A tyrosine on one strand of the blue light sensor protein from Methylotenera was the landmark of the site examined here, which also took in a neighboring helix. The binder was a nanobody (VHH). All structures and binding effects described here were predicted by computation, and none was measured in an experiment.

Target sequence: MIRLLYSSQATQNITEQDIAEILEKSQKNNQEVGITGVLLYGGHLFMQVLEGPEQAVLKKYIAICEDERNSLNKIIYISYADKRMFGDWSMATIQCDQIAFQRIFDLNSRATETIAPESFRETMRDFLRRLNSAKKDH

Starting nanobody: QVQLQESGGGLVQAGGSLRLSCAASGSGSRPLLKGWYRQAPGKQREFVAISLIAINFLAGSVKGRFTISRDNAKNTVYLQMNSLEPEDTAVYYCNVYVGGKDYWGQGTQVTVSA

Residues were numbered sequentially along each chain, without an antibody numbering scheme. Each variant was compared with the baseline, the best design up to that point, and its replacements were carried forward only where stated.

Variant L52T, I55N, F57L, L58N had lower predicted affinity than the starting design. All four replacements lay in CDR2, and three exchanged hydrophobic side chains for polar ones. Neither design could be placed reliably on the target, so contacts did not explain the difference.

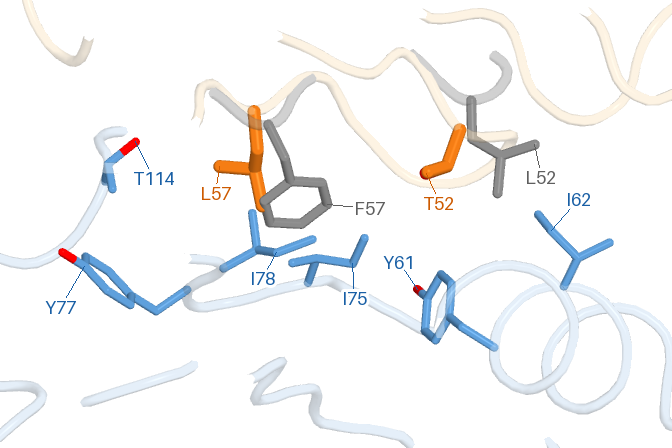
F57L and L52T near target Tyr61, Ile62, Ile75 and Ile78, with the old binder laid onto the new pose (old side chains gray, new ones orange, target residues blue). The close-ups each come from a single predicted structure, whose polar contacts are dashed; some don't hold up in repeat predictions, and the text doesn't count them.

With L58Y, predicted binding improved over the baseline. The nanobody now adopted a well-defined pose, in which its CDR2 residue Tyr58 formed a backbone hydrogen bond with target Tyr80. The tyrosine may have helped settle the loop against the target strand. L58Y was carried forward.

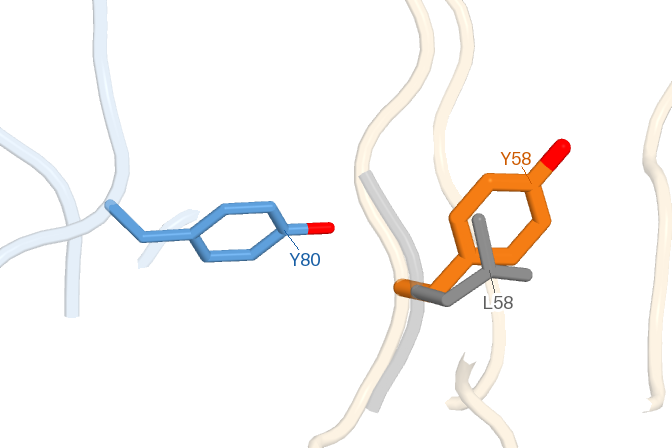
L58Y beside target Tyr80.

When L32V, L33F, Y58Q and Y97L were made together, modelled binding fell sharply. In the baseline, binder Leu32 and Leu33 in CDR1 and Tyr97 in CDR3 converged on target Ile62, while binder Tyr58 bonded to target Tyr80. The variant had no dependable pose, and with both helix and strand contacts altered, no single replacement could be blamed.

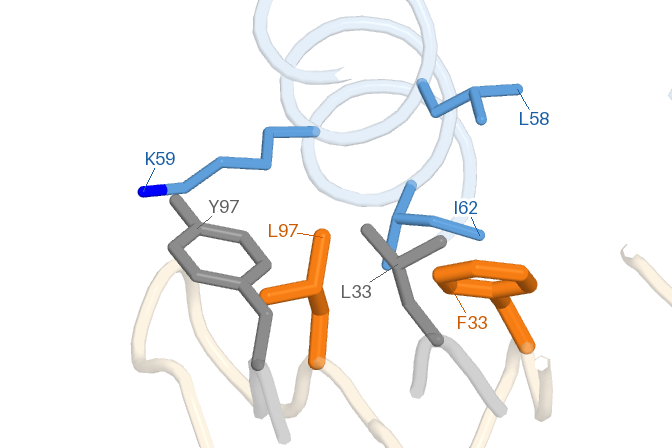
Y97L and L33F with target Leu58, Lys59 and Ile62.

Variant F57S had far lower predicted affinity than the baseline. Binder Phe57 in CDR2 had nestled among target Ile2, Glu54, Leu58, Ile78, Ser79 and Tyr80, bridging helix and strands. A small polar serine probably could not fill this largely hydrophobic space, and the pose became uncertain.

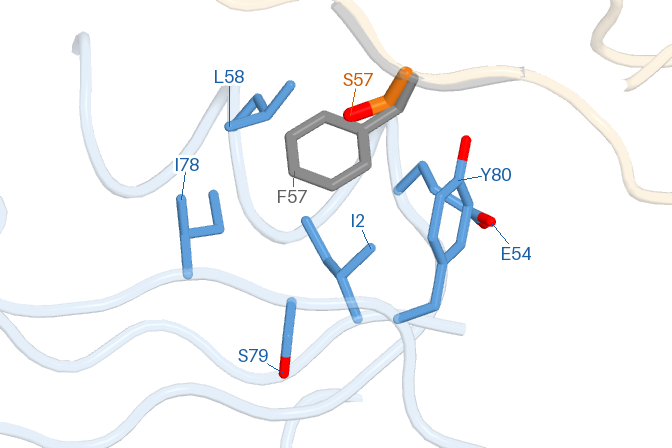
F57S, laid onto the earlier design's pose, among target Ile2, Glu54, Leu58, Ile78, Ser79 and Tyr80.

With G100L, computed binding improved greatly. Binder Gly100 in CDR3 had only grazed target Glu66, whereas leucine rested against target Ala63. The added side chain plausibly covered a nonpolar patch of the helix that glycine had left open. G100L joined L58Y in the baseline.

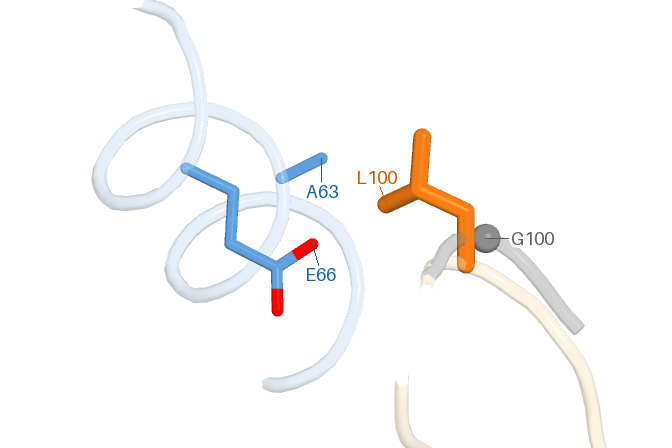
G100L with target Ala63 and Glu66.

When K34M was introduced, predicted binding went down. Neither lysine nor methionine at this CDR1 position kept a consistent contact with the target, although the variant adopted a different pose. Direct contacts did not account for the decline.

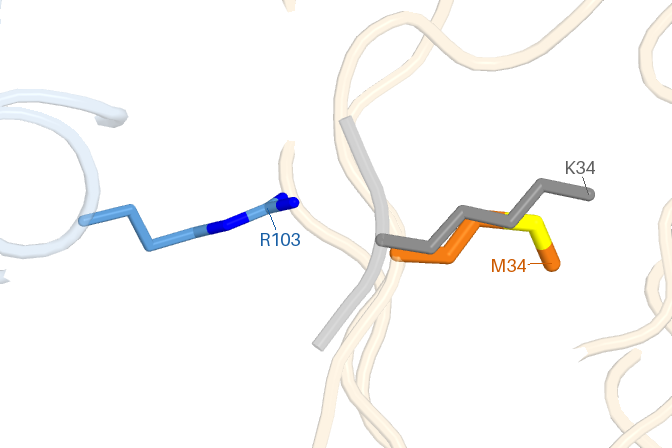
K34M and target Arg103, with the old binder laid onto the new pose.

Variant L52F, Y97F, V98G, G99R showed much lower modelled affinity. Binder Leu52 in CDR2 had lain against target Leu58, Tyr61 and Ile62. In the binder's CDR3, Tyr97 had met target Lys59 and Ile62, while Val98 and Gly99 contributed little direct contact. No reliable pose remained. A poorly fitting ring at position 52 or a loop loosened by glycine could have been responsible, but neither was tested alone.

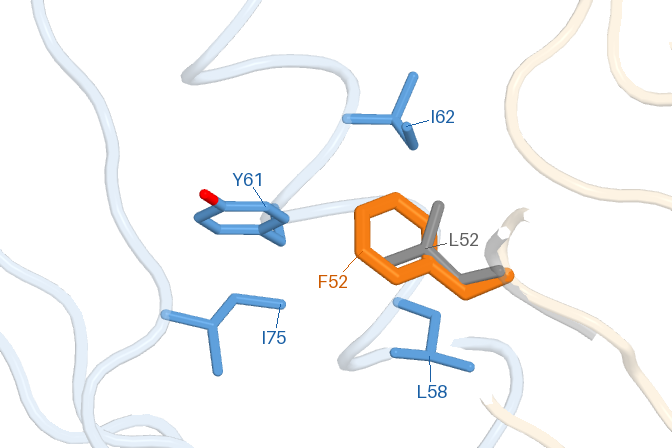
L52F, laid onto the earlier design's pose, with target Leu58, Tyr61, Ile62 and Ile75.

With L33W, predicted binding deteriorated severely. Binder Leu33 had fitted against Leu58, Lys59 and Ile62 on the target helix, and the variant could no longer be placed with confidence. Tryptophan is also hydrophobic, but its broad, rigid ring was probably too large for this spot.

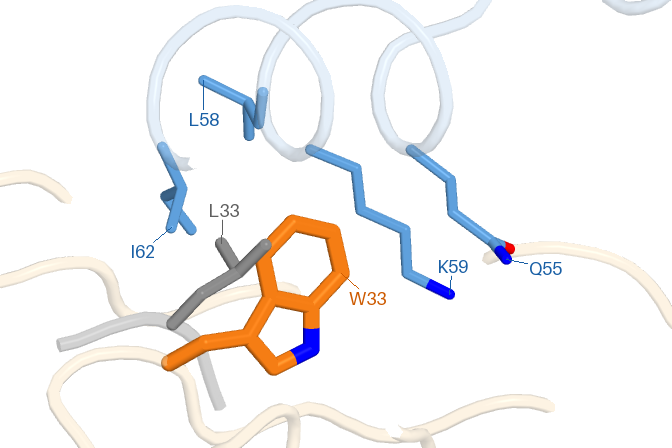
L33W with target Gln55, Leu58, Lys59 and Ile62.

When L33S and Y58H were combined, computed binding dropped steeply. Serine removed the nonpolar side chain that binder Leu33 had set against the target helix, and histidine replaced the residue bonded to target Tyr80. Either change, or both, could have caused the accompanying loss of a defined pose.

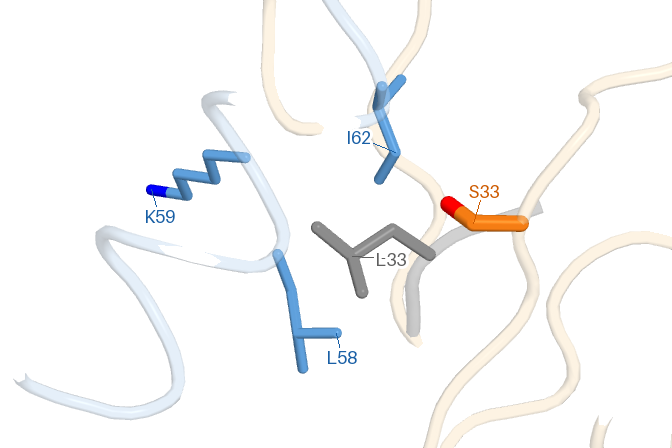
L33S with target Leu58, Lys59 and Ile62.

Variant I50Q had far lower predicted affinity. Binder Ile50 in CDR2 had sat against target Gln55 and Leu58, and with glutamine the pose was unresolved. Burying an amide beside a leucine likely cost favorable interactions with water without supplying enough hydrogen bonds in return.

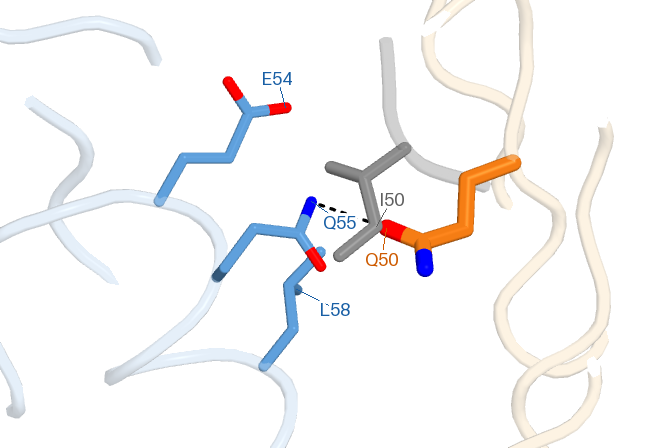
I50Q with target Glu54, Gln55 and Leu58.

With P31I, N56P, Y97F and G99R, modelled binding held about steady. Binder position 31 still had no lasting target contact, and position 56 still only brushed target Tyr80. Binder Phe97 met target Lys59 and Ile62 as tyrosine had, suggesting that the hydroxyl was dispensable. Binder Arg99 gained a backbone hydrogen bond with target Glu66, while binder Phe57 picked up target Leu58 and lost Glu54 and Ser79. These shifts brought no net benefit, and the baseline was kept.

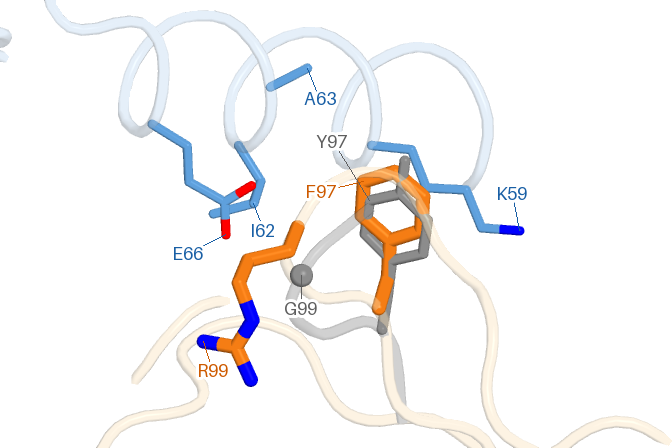
Y97F and G99R with target Lys59, Ile62, Ala63 and Glu66.

When I50T, L52F, F57W and G99K were made, predicted binding fell far below the baseline. Binder Ile50, Leu52 and Phe57 had formed a hydrophobic surface running from the target helix to its strands, whereas Gly99 had only skimmed target Glu66. Making one of the three smaller and more polar while enlarging the others may have spoiled the fit. The pose was uncertain, and the individual effects could not be separated.

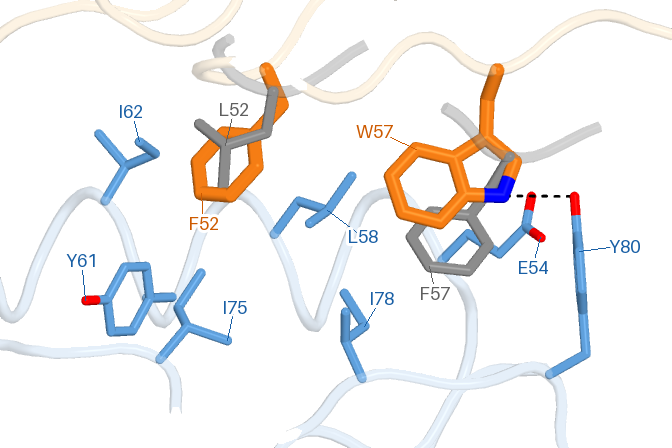
F57W and L52F with target Glu54, Leu58, Tyr61, Ile62, Ile75, Ile78 and Tyr80.

Variant D102Y had much lower computed affinity. Binder Asp102 in CDR3 had formed a salt bridge with target Lys59, which a neutral tyrosine could not reproduce. The loss of a dependable pose suggested that this charge pair helped anchor the loop.

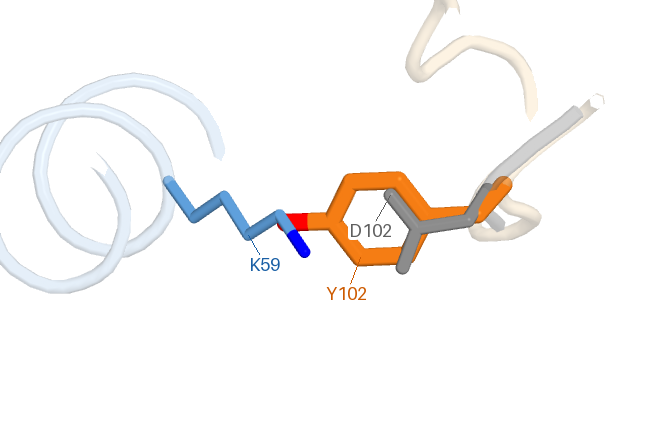
D102Y, laid onto the earlier design's pose, beside target Lys59.

With L33T, predicted binding deteriorated sharply. Threonine is shorter and more polar than leucine and presumably could not cover target Leu58, Lys59 and Ile62, leaving the nanobody without a settled pose. Together with the tryptophan result, this implied that binder position 33 was sensitive to size and shape, and perhaps to polarity.

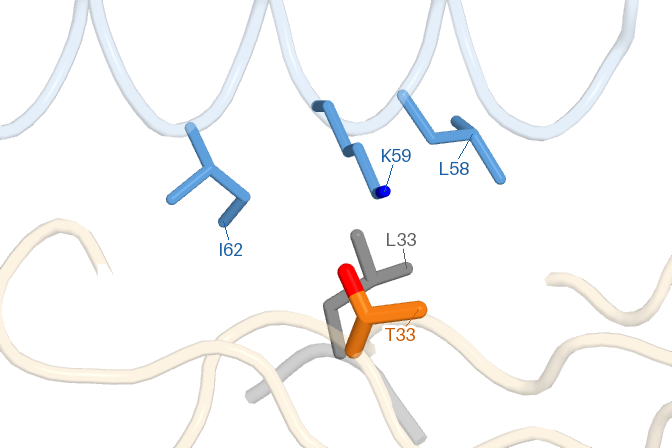
L33T, laid onto the earlier design's pose, with target Leu58, Lys59 and Ile62.

When L52Y and G99R were introduced, modelled binding went up. Binder Tyr52 retained leucine's contacts with target Leu58, Tyr61 and Ile62 and also reached Ile75, while binder Arg99, like the glycine before it, only grazed target Glu66. Elsewhere, framework Tyr37 of the binder came to lie against target Gln55 and hydrogen-bond to it, and binder Leu33 lost contact with target Lys59. The longer reach of tyrosine was a plausible contributor, though it was not isolated. It also showed that a ring could fit at position 52, so bulk there did not by itself explain the variants containing L52F. Both replacements were carried forward.

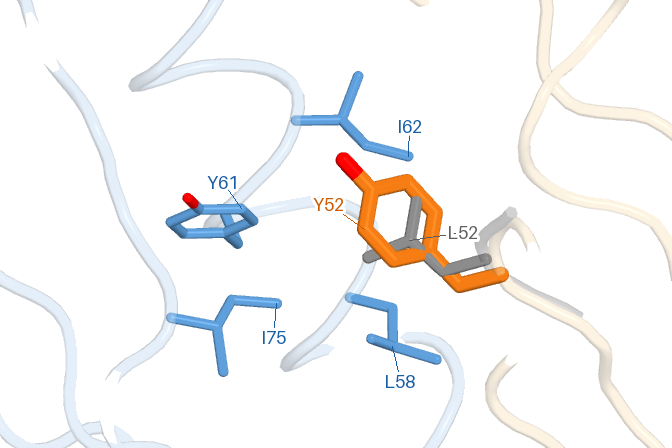
L52Y with target Leu58, Tyr61, Ile62 and Ile75.

Variant P31I, K34M, N56V, Y97F had higher predicted affinity than that baseline. Binder positions 31 and 34 still made no persistent target contact, Val56 touched target Tyr80 as lightly as asparagine had, and Phe97 preserved the packing against target Lys59 and Ile62. The contacts therefore left the gain unexplained. K34M had been unfavorable alone, so its effect either depended on context or was outweighed here. All four replacements were retained.

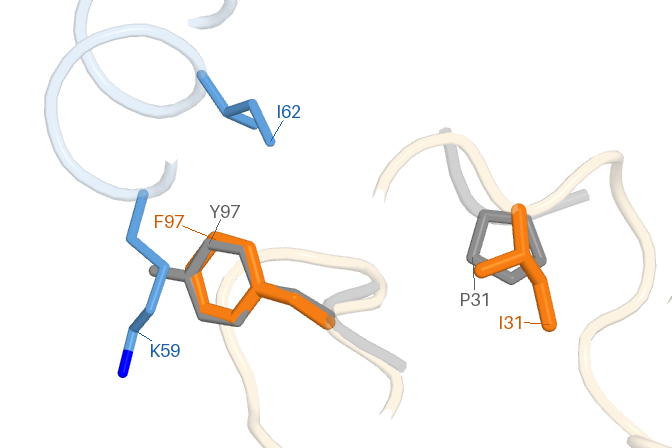
Y97F and P31I with target Lys59 and Ile62.

The best design overall carried P31I, K34M, L52Y, N56V, L58Y, Y97F, G99R and G100L. It was predicted to bind far better than the starting nanobody, through a confidently modelled interface.

Final sequence: QVQLQESGGGLVQAGGSLRLSCAASGSGSRILLMGWYRQAPGKQREFVAISYIAIVFYAGSVKGRFTISRDNAKNTVYLQMNSLEPEDTAVYYCNVFVRLKDYWGQGTQVTVSA

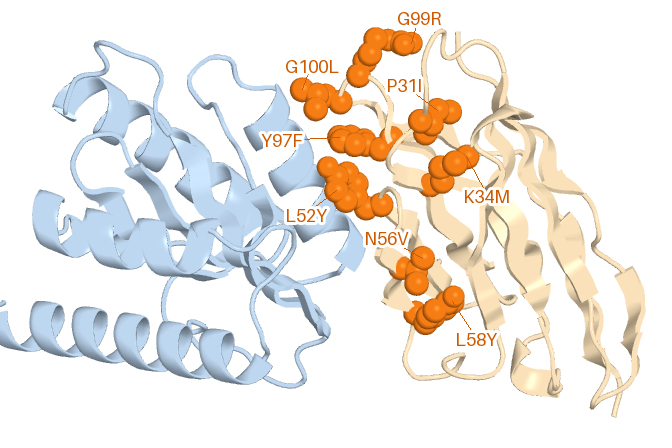
The whole final complex, with the target pale blue, the binder pale orange and the side chains that differ from the start as orange spheres.

Taken together, the predictions favored a binder that covered the target helix around Leu58, Ile62 and Ala63 with closely fitted hydrophobic side chains. Single replacements gave the clearest support for leucine at binder position 33, isoleucine at 50 and leucine at 100. Binder position 52 accommodated leucine or tyrosine, and position 97 accommodated tyrosine or phenylalanine. Toward the target strands, the predictions favored phenylalanine at binder position 57, seated against target Ile2, Ile78 and Tyr80, and tyrosine at binder position 58.

The favored polar contacts included a salt bridge from binder Asp102 to target Lys59. Hydrogen bonds from binder Tyr37 and Asn95 to target Gln55 were also present, although those positions were never varied. The changes to avoid, according to the predictions, were small or polar substitutes at binder positions 33, 50 and 57, a bulky ring at 33, and removal of the negative charge at 102.